# Mutational analysis of a minibinder interface with tRNA-specific adenosine deaminase

The target was a tRNA-specific adenosine deaminase from Alphaproteobacteria: MEMALEEARAAEERGEVPIGAVVVVDDIAVSRSGNRTRELKDVTAHAEIAAIRLACEALGQERLVGADLYVTLEPCTMCAAAISFARIRRLYYGAEDPKGGAVDNGVRFYGQPTCHHAPEVYSGFNEVQSADLLRKFFSQRREAP

The starting design was a 72-residue minibinder: LSKLMVREMKELIKDPMPTPRIRRRHVRSQAKFLALAIREGELGEAIEFLREIAEVKGLEVVREVIEEAKRQ

Backbone model:
């Protein structure tokens, strides 16, 4: 989780929403990324999506069976589905996202009949730190909209 | 049980639980890890994990983790 927090802080420095993700295989980080939606002008360029794509490229694989994903914020519906398609074994997330999260909030994607693979879910890691980073980021850019 | 998973779970023990929602997620994650350690026969790790929770967060949290692990 600490490496994912480093990516979240790096994303903040780029002016991105401070979310970071790391893909791990056999206790070795094979990819890491932060949010890049503003940089790439791509609403799908969340930290999780970028980290999954980088891991697939690095391993030369379509799927990441047996891999774990660490992310600083609860995945949204899009990312929760991508994590399922990647066949991620364990999902570790930090802060909950009551508004946009889809794991323990919102649609709870892994409990849906159309979800064919669900990771084991662990949460709460560095949650206060991750939430503080997000709160600081949005307050600095005005509390609108 | 990998070394990274054990380290992350021990770090979770040290993380603050300032709200009931955060406490509930911590307890749930700790319970899932406890259940996994027991299923894999890593009883030494399971006992050490519970001892550390008791030391850092107290026996009431240990009770909550055990009760949740029974449901896993």
């Amino acid at each position: 989780m600490e490496m994912a927090l480093e990516e979240a802080r790096a994303a903040e420095e780029r002016g991105e929403v401070p979310i970071g993700a790391v893909v791990v295989v056999d206790d070795i980080a094979v990819s890491r990324s932060g949010n890049r939606t503003r940089e790439l002008k791509d609403v799908t360029a969340h930290a999780e999506i970028a980290a999954i794509r980088l891991a697939c490229e690095a391993l030369g694989q379509e799927r990441l069976v047996g891999a774990d994903l660490y992310v600083t914020l609860e995945p949204c519906t899009m990312c929760a589905a991508a994590i399922s398609f990647a066949r991620i074994r364990r999902l570790y997330y930090g802060a909950e996202d009551p508004k946009g999260g889809a794991v323990d909030n919102g649609v709870r994607f892994y409990g849906q009949p159309t979800c064919h693979h669900a990771p084991e879910v662990y949460s709460g890691f560095n949650e206060v730190q991750s939430a503080d980073l997000l709160r600081k980021f949005f307050s600095q850019r005005r509390e609108a909209p | 049980l990998s070394k990274l998973m054990v380290r992350e779970m021990k770090e979770l023990i040290k993380d603050p639980m300032p709200t009931p929602r955060i406490r509930r997620r911590h307890v749930r994650s700790q319970a899932k890890f406890l259940a996994l350690a027991i299923r894999e026969g890593e009883l030494g790790e399971a006992i050490e994990f519970l001892r550390e929770i008791a030391e850092v967060k107290g026996l009431e949290v240990v009770r909550e983790v055990i009760e949740e692990a029974k449901r896993q």

The modelled site centred on the target strand carrying Val121, Tyr122 and Ser123, and on the loop from Gly124 to Asn126 that followed it. Binder helix 1 covered a largely hydrophobic surface that included target Val24, Tyr70, Tyr122 and Phe125. Binder helix 2 hydrogen-bonded to the target's exposed backbone and directed arginines towards its Glu96, Asp104 and Glu127, while the loop between these helices met target Asn126 and Val128.

All structures and outcomes here were computed predictions of the interface and its quality, untested by experiment. Each mutant was built from and compared with the parent, the best design at that point.

## Helix 2 and the target's acidic patch

The mutant Ile22→Tyr + Arg25→Leu underperformed the parent in silico by a wide margin. Binder Ile22 had rested against target Glu127, and the tyrosine extended this contact to Val128. One helical turn away, binder Arg25 had formed salt bridges with target Glu96 and Glu127. Leucine still lay against Glu96 but could offer neither a charge nor a hydrogen bond, which probably left the carboxylates poorly compensated.

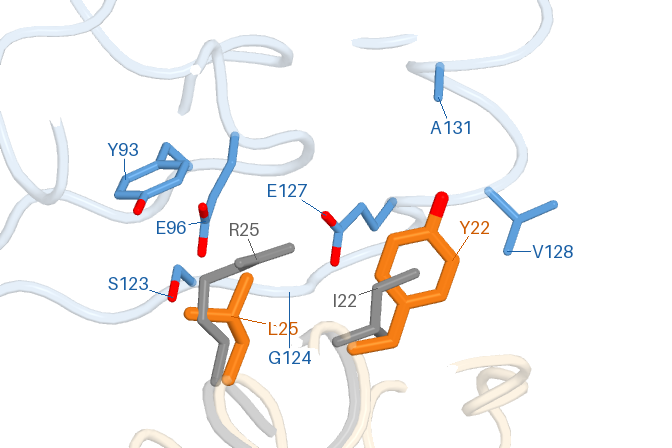
Binder Ile22→Tyr + Arg25→Leu, with old side chains in gray, new ones in orange and target residues, including Glu96, Glu127 and Val128, in blue. These views use one predicted model apiece and draw its polar contacts as dashes; the text counts only contacts that most of the models share.

Ile22→Tyr alone also underperformed in silico, though less severely. The ring again reached target Glu127 and Val128, so the broader contact brought no benefit, perhaps because it fitted less well than the compact isoleucine. The gap between this mutant and the previous one suggested that Arg25→Leu had carried a cost of its own. The starting design remained the parent.

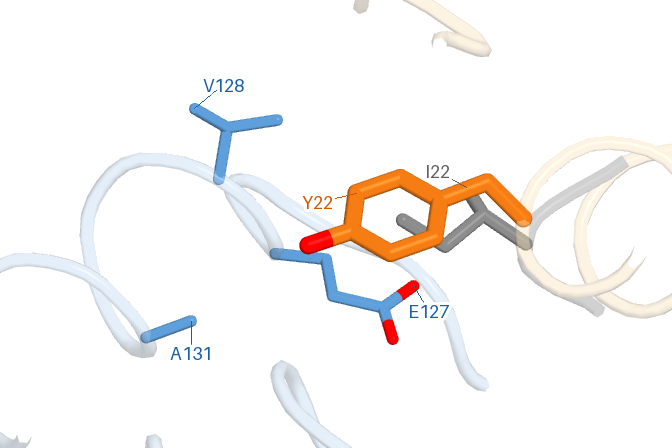
Binder Ile22→Tyr beside target Glu127, Val128 and Ala131.

## The surface around target Tyr122 and its margins

In helix 1, Met9→Val underperformed the parent heavily in silico. The methionine had spanned target Tyr122 and Phe125, whereas valine reached only Phe125. A long, flexible side chain appeared to suit this aromatic surface, and the low helix propensity of β-branched valine may have added to the loss.

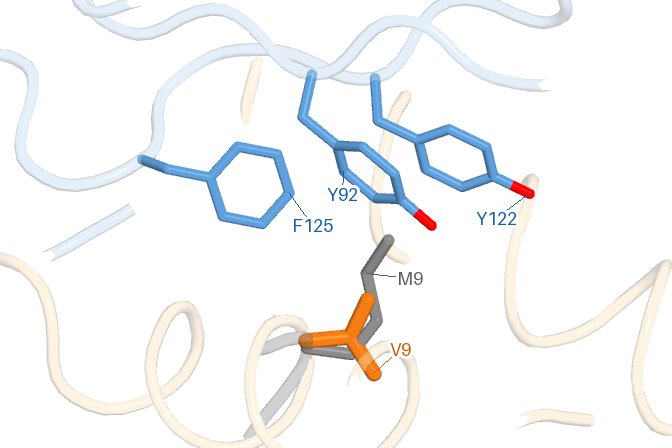
Binder Met9→Val with target Tyr92, Tyr122 and Phe125.

Leu4→Ala + Ser29→Leu greatly underperformed in silico, and the binder could no longer be placed reliably on the target. In the parent, Leu4 sat against target Val24, Asp27 and Tyr70, while Ser29 lay against target Tyr122 and hydrogen-bonded to the backbone of Ser123. Alanine would have covered less of the first patch, and leucine would have put bulk in place of a hydroxyl at the second. Either could have been responsible.

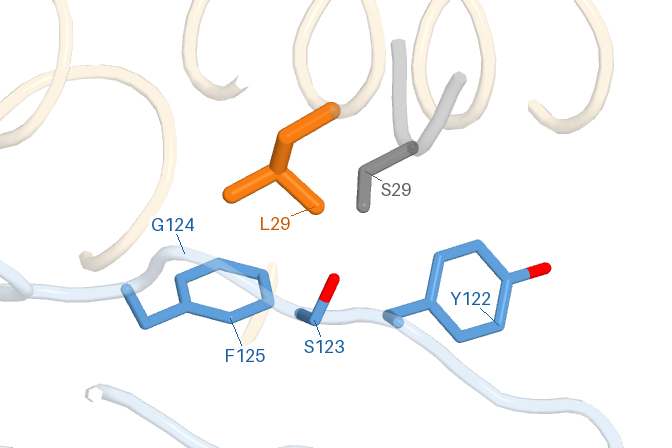
Binder Ser29→Leu beside target Tyr122, Ser123, Gly124 and Phe125.

Further along helix 2, Leu36→Tyr performed about as well as the parent in silico. The leucine had only grazed target Arg90 and Tyr122, and the tyrosine gained a hydrogen bond to Arg90. At the rim of an interface, such a bond may do little more than replace one to water. The mutation was not carried forward.

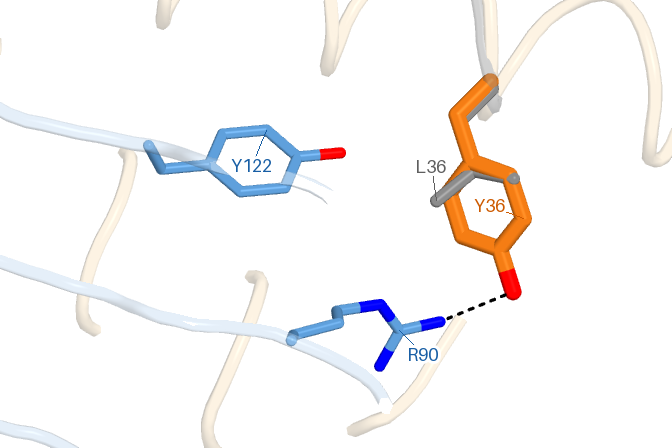
Binder Leu36→Tyr near target Arg90 and Tyr122.

The combination Ser2→Gln + Phe33→Leu underperformed severely in silico and yielded no dependable model of the complex. Binder Ser2 had hydrogen-bonded to target Asp27 just ahead of helix 1, a geometry that the longer glutamine might not reproduce. Binder Phe33 had made only glancing contact with target Tyr122, although it may have supported the binder's own fold. The two effects could not be separated.

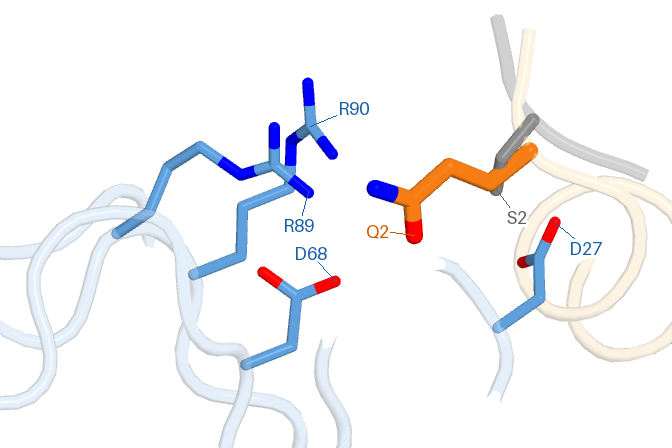
Binder Ser2→Gln with target Asp27, Asp68, Arg89 and Arg90.

With Met9→Ala + Leu12→Pro, the design again underperformed by a large margin in silico, and its position on the target became uncertain. The original helix 1 residues had together covered target Tyr122, Gly124 and Phe125. Alanine is shorter still than the valine tried at position 9, and proline, lacking a backbone amide hydrogen, could have distorted the helix.

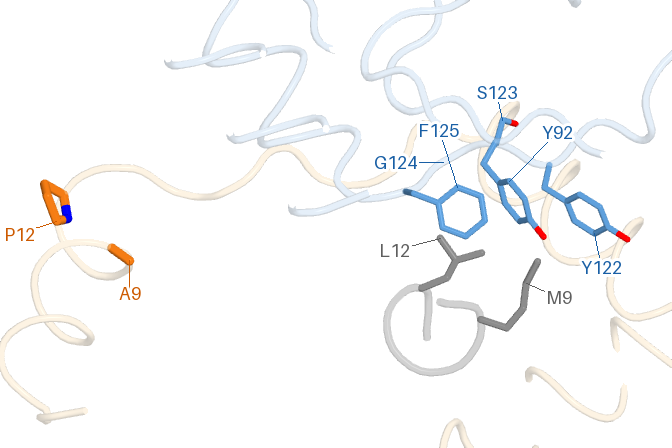
Binder Met9→Ala + Leu12→Pro, superimposed on the parent's pose, with target Tyr122, Gly124 and Phe125.

Met5→Phe + Pro18→Ser underperformed the parent in silico. The phenylalanine retained the methionine's contacts with target Arg90 and Tyr122 and added Tyr92, but neighbouring binder Leu4 lost its contact with target Tyr70, as though the rigid ring had shifted helix 1. In the binder loop, serine kept little of the proline's contact with target Val128. Either loss might have outweighed the gain.

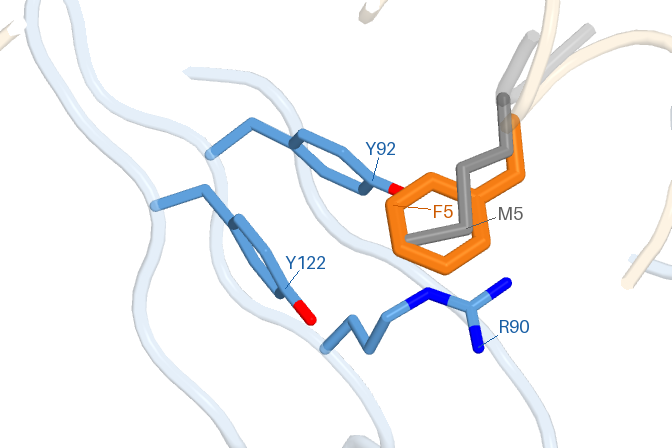
Binder Met5→Phe among target Arg90, Tyr92 and Tyr122.

The helix 2 mutant Ile22→Gly + Ser29→Thr likewise underperformed in silico. Threonine preserved the contact with target Tyr122 and the hydrogen bond to the Ser123 backbone, and also reached Phe125, whereas glycine all but lost touch with target Glu127. Elsewhere, binder Met5, Arg21 and Arg25 gained packing against target Tyr92, Glu96 and Ser123, respectively, while binder Leu12 separated from target Gly124. The missing side chain and poor helix propensity of glycine offered a plausible explanation, although threonine was never tested alone.

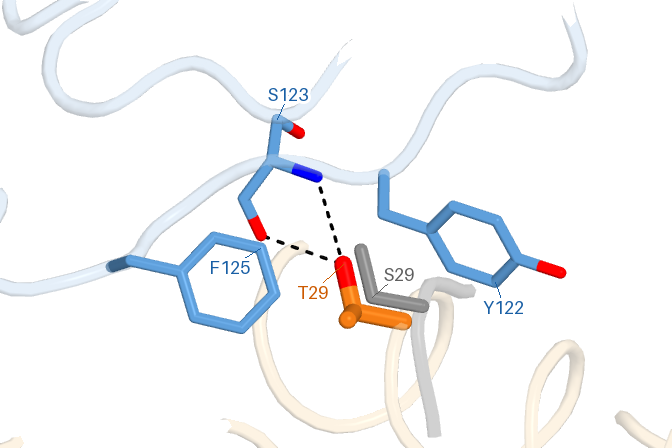
Binder Ser29→Thr beside target Tyr122, Ser123 and Phe125.

Met5→Phe + Leu12→Lys underperformed drastically in silico, with no trustworthy arrangement of the two chains. Lysine introduced a charge where binder Leu12 had covered target Gly124 and Phe125. Because Phe5 had still allowed a defined complex alongside Ser18, suspicion fell on the lysine, though its effect was not isolated. None of these mutations was retained.

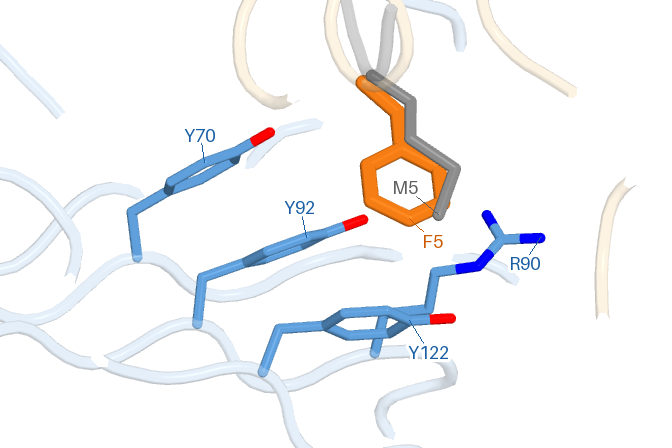
Binder Met5→Phe with target Tyr70, Arg90, Tyr92 and Tyr122.

## The connecting loop and its neighbours

Asp15→Gln outperformed the parent in silico. The aspartate had hydrogen-bonded only to the backbone of target Asn126. Glutamine kept that bond, added one to the Asn126 side chain and settled against the residue, although binder Leu12 lost contact with target Gly124. Its greater reach and neutral amide, able both to donate and to accept hydrogen bonds, probably made it a better partner for asparagine. This mutant became the parent.

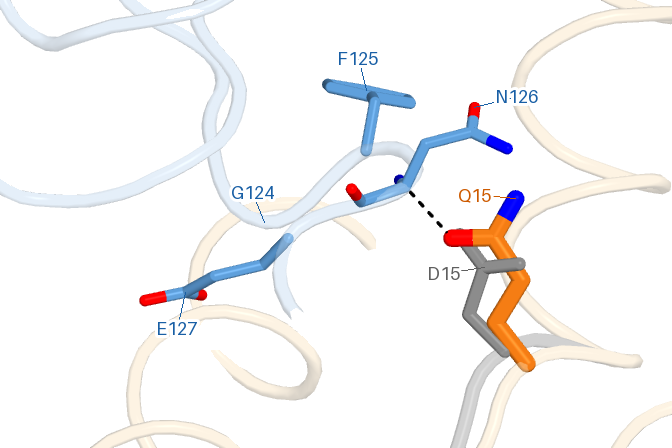
Binder Asp15→Gln beside target Gly124, Phe125, Asn126 and Glu127.

Against the new parent, Gln15→Glu + Glu52→Asp underperformed in silico. Glutamate at position 15 scarcely engaged target Asn126, and the hydrogen bonds disappeared. Binder position 52, in helix 3, made no persistent contact with the target in either form. Exchanging the amide for a carboxylate was therefore the likelier cause, although an effect of Asp52 on the fold could not be excluded.

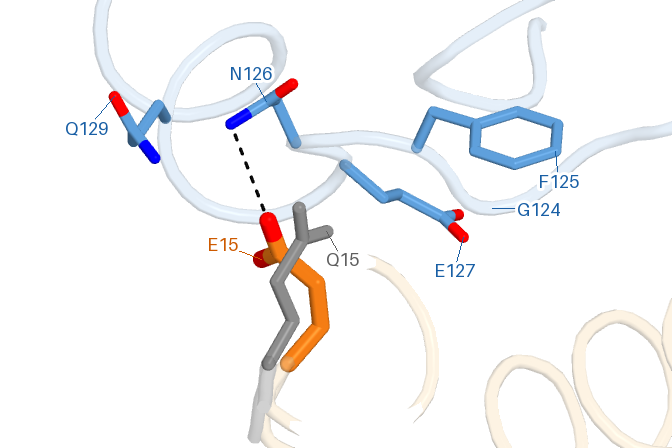
Binder Gln15→Glu with target Phe125, Asn126, Glu127 and Gln129.

Gln15→Glu + Lys70→Arg also underperformed in silico. Here the glutamate held the backbone hydrogen bond to target Asn126 and lay against Phe125, and binder Leu12 regained target Gly124, but the bond to the Asn126 side chain was again absent. Binder position 70, in helix 4, had no lasting target contact before or after. Together, the glutamate mutants suggested that length alone did not explain the advantage of Gln15, which stayed in the parent.

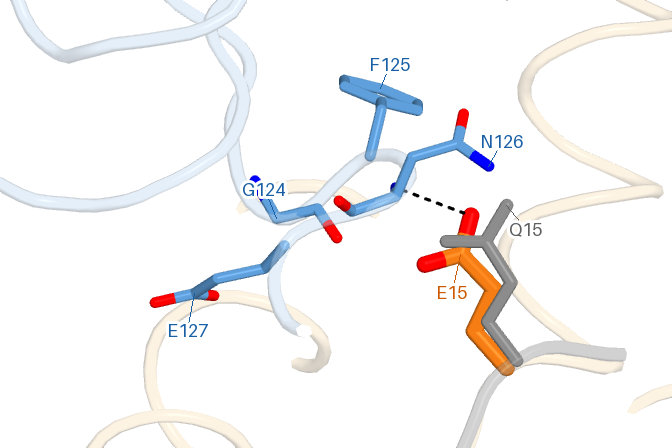
Binder Gln15→Glu near target Gly124, Phe125, Asn126 and Glu127.

Glu8→Tyr + Pro18→Ser underperformed markedly in silico, falling far below the parent and leaving the binding mode unresolved. Binder Glu8 had hydrogen-bonded to the backbone of target Met1 while lying against Tyr70, an arrangement that a bulky ring seemed unlikely to preserve. Serine may also have given up the loop's contact with target Val128, as it had earlier. Both mutations were discarded.

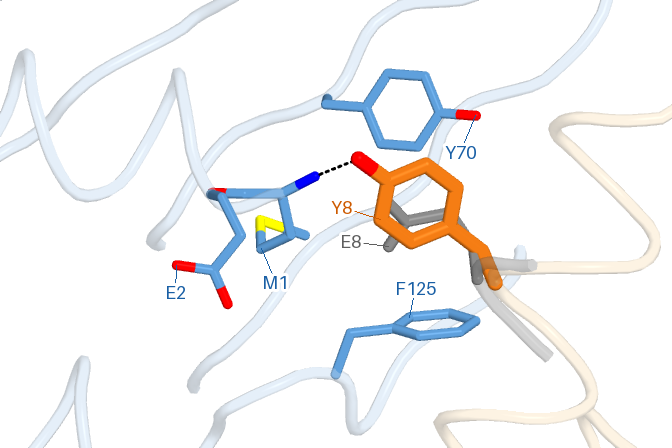
Binder Glu8→Tyr with target Met1, Glu2, Tyr70 and Phe125.

## Polar contacts along the helices

The mutant Arg21→Gln + Arg25→His outperformed the parent in silico and replaced it. Binder position 21 lost its salt bridge to target Glu96 and no longer engaged the target consistently. His25 remained against target Glu96 and hydrogen-bonded to Glu127, while binder Lys32 gained a salt bridge to target Glu120. The salt bridges of these arginines were thus dispensable in this setting. Unlike the earlier leucine, histidine kept a polar link to Glu127, which may explain why it was tolerated, but the improvement could not be assigned to either mutation alone.

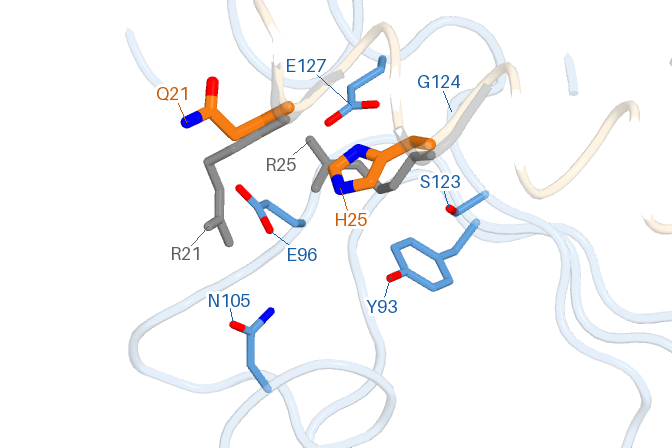
Binder Arg21→Gln + Arg25→His with target Tyr93, Glu96, Ser123 and Glu127.

Glu8→Ala + Ser29→Leu underperformed this parent by a wide margin in silico, and no reliable complex emerged. The mutations removed the side chains that had hydrogen-bonded to the target backbone at Met1 and Ser123. Both mutants containing Leu29 had now lost a defined placement, consistent with crowding against the target strand, but each carried another potentially damaging change. The parent was kept.

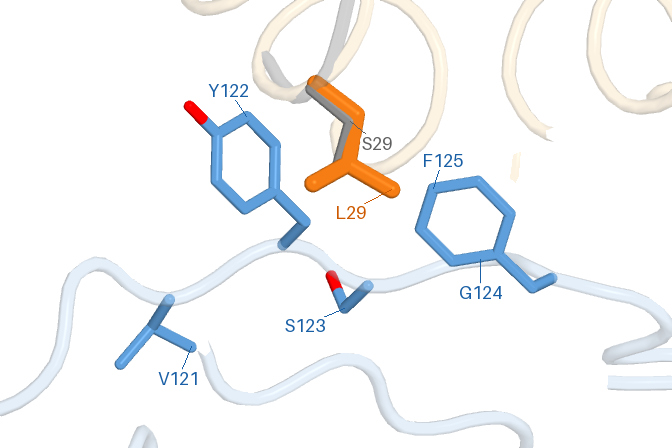
Binder Ser29→Leu, superimposed on the parent's pose, beside target Val121, Tyr122, Ser123 and Phe125.

## The interface as a whole

The best design, Asp15→Gln + Arg21→Gln + Arg25→His, outperformed the starting design in silico and had a confidently predicted interface. Its sequence was: LSKLMVREMKELIKQPMPTPQIRRHHVRSQAKFLALAIREGELGEAIEFLREIAEVKGLEVVREVIEEAKRQ

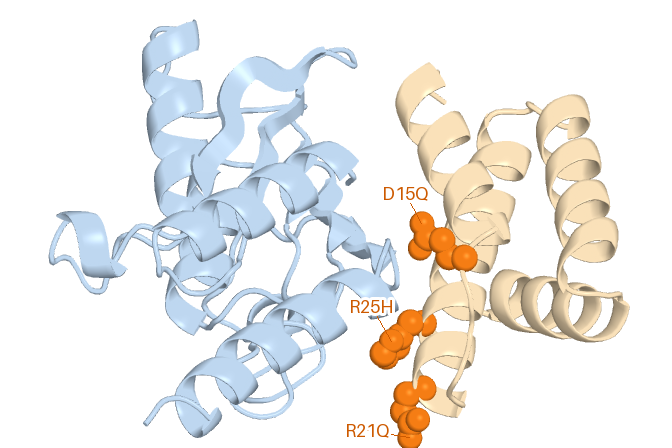
The final complex, with the target in pale blue, the binder in pale orange and the mutated side chains Gln15, Gln21 and His25 as orange spheres.

The predictions favoured a hydrophobic face on helix 1, with binder Leu4, Met5, Met9 and Leu12 covering target Val24, Tyr70, Tyr122 and Phe125. The clearest case was position 9, where long, flexible methionine was strongly preferred to valine. Around this face, the best model retained hydrogen bonds from binder Ser2 to target Asp27, and from binder Glu8, His26, Ser29 and Lys32 to the target backbone. Binder Pro18 rested against target Val128, and binder Arg28 and Lys32 paired with target Asp104 and Glu120.

Near target Asn126 and Glu127, the predictions favoured a neutral amide over a carboxylate at binder position 15, isoleucine over tyrosine at 22, and a side chain capable of hydrogen bonding at 25, with His25 alongside Gln21 faring best. They argued against leucine at 25 and, less certainly because the mutations came in pairs, against truncation at 4, 8 or 22, added bulk at 2, 5, 8 or 29, serine at 18, leucine at 33, and proline or lysine at 12. Extra contacts alone, such as those made by tyrosine at 22 or 36, did not improve predicted binding.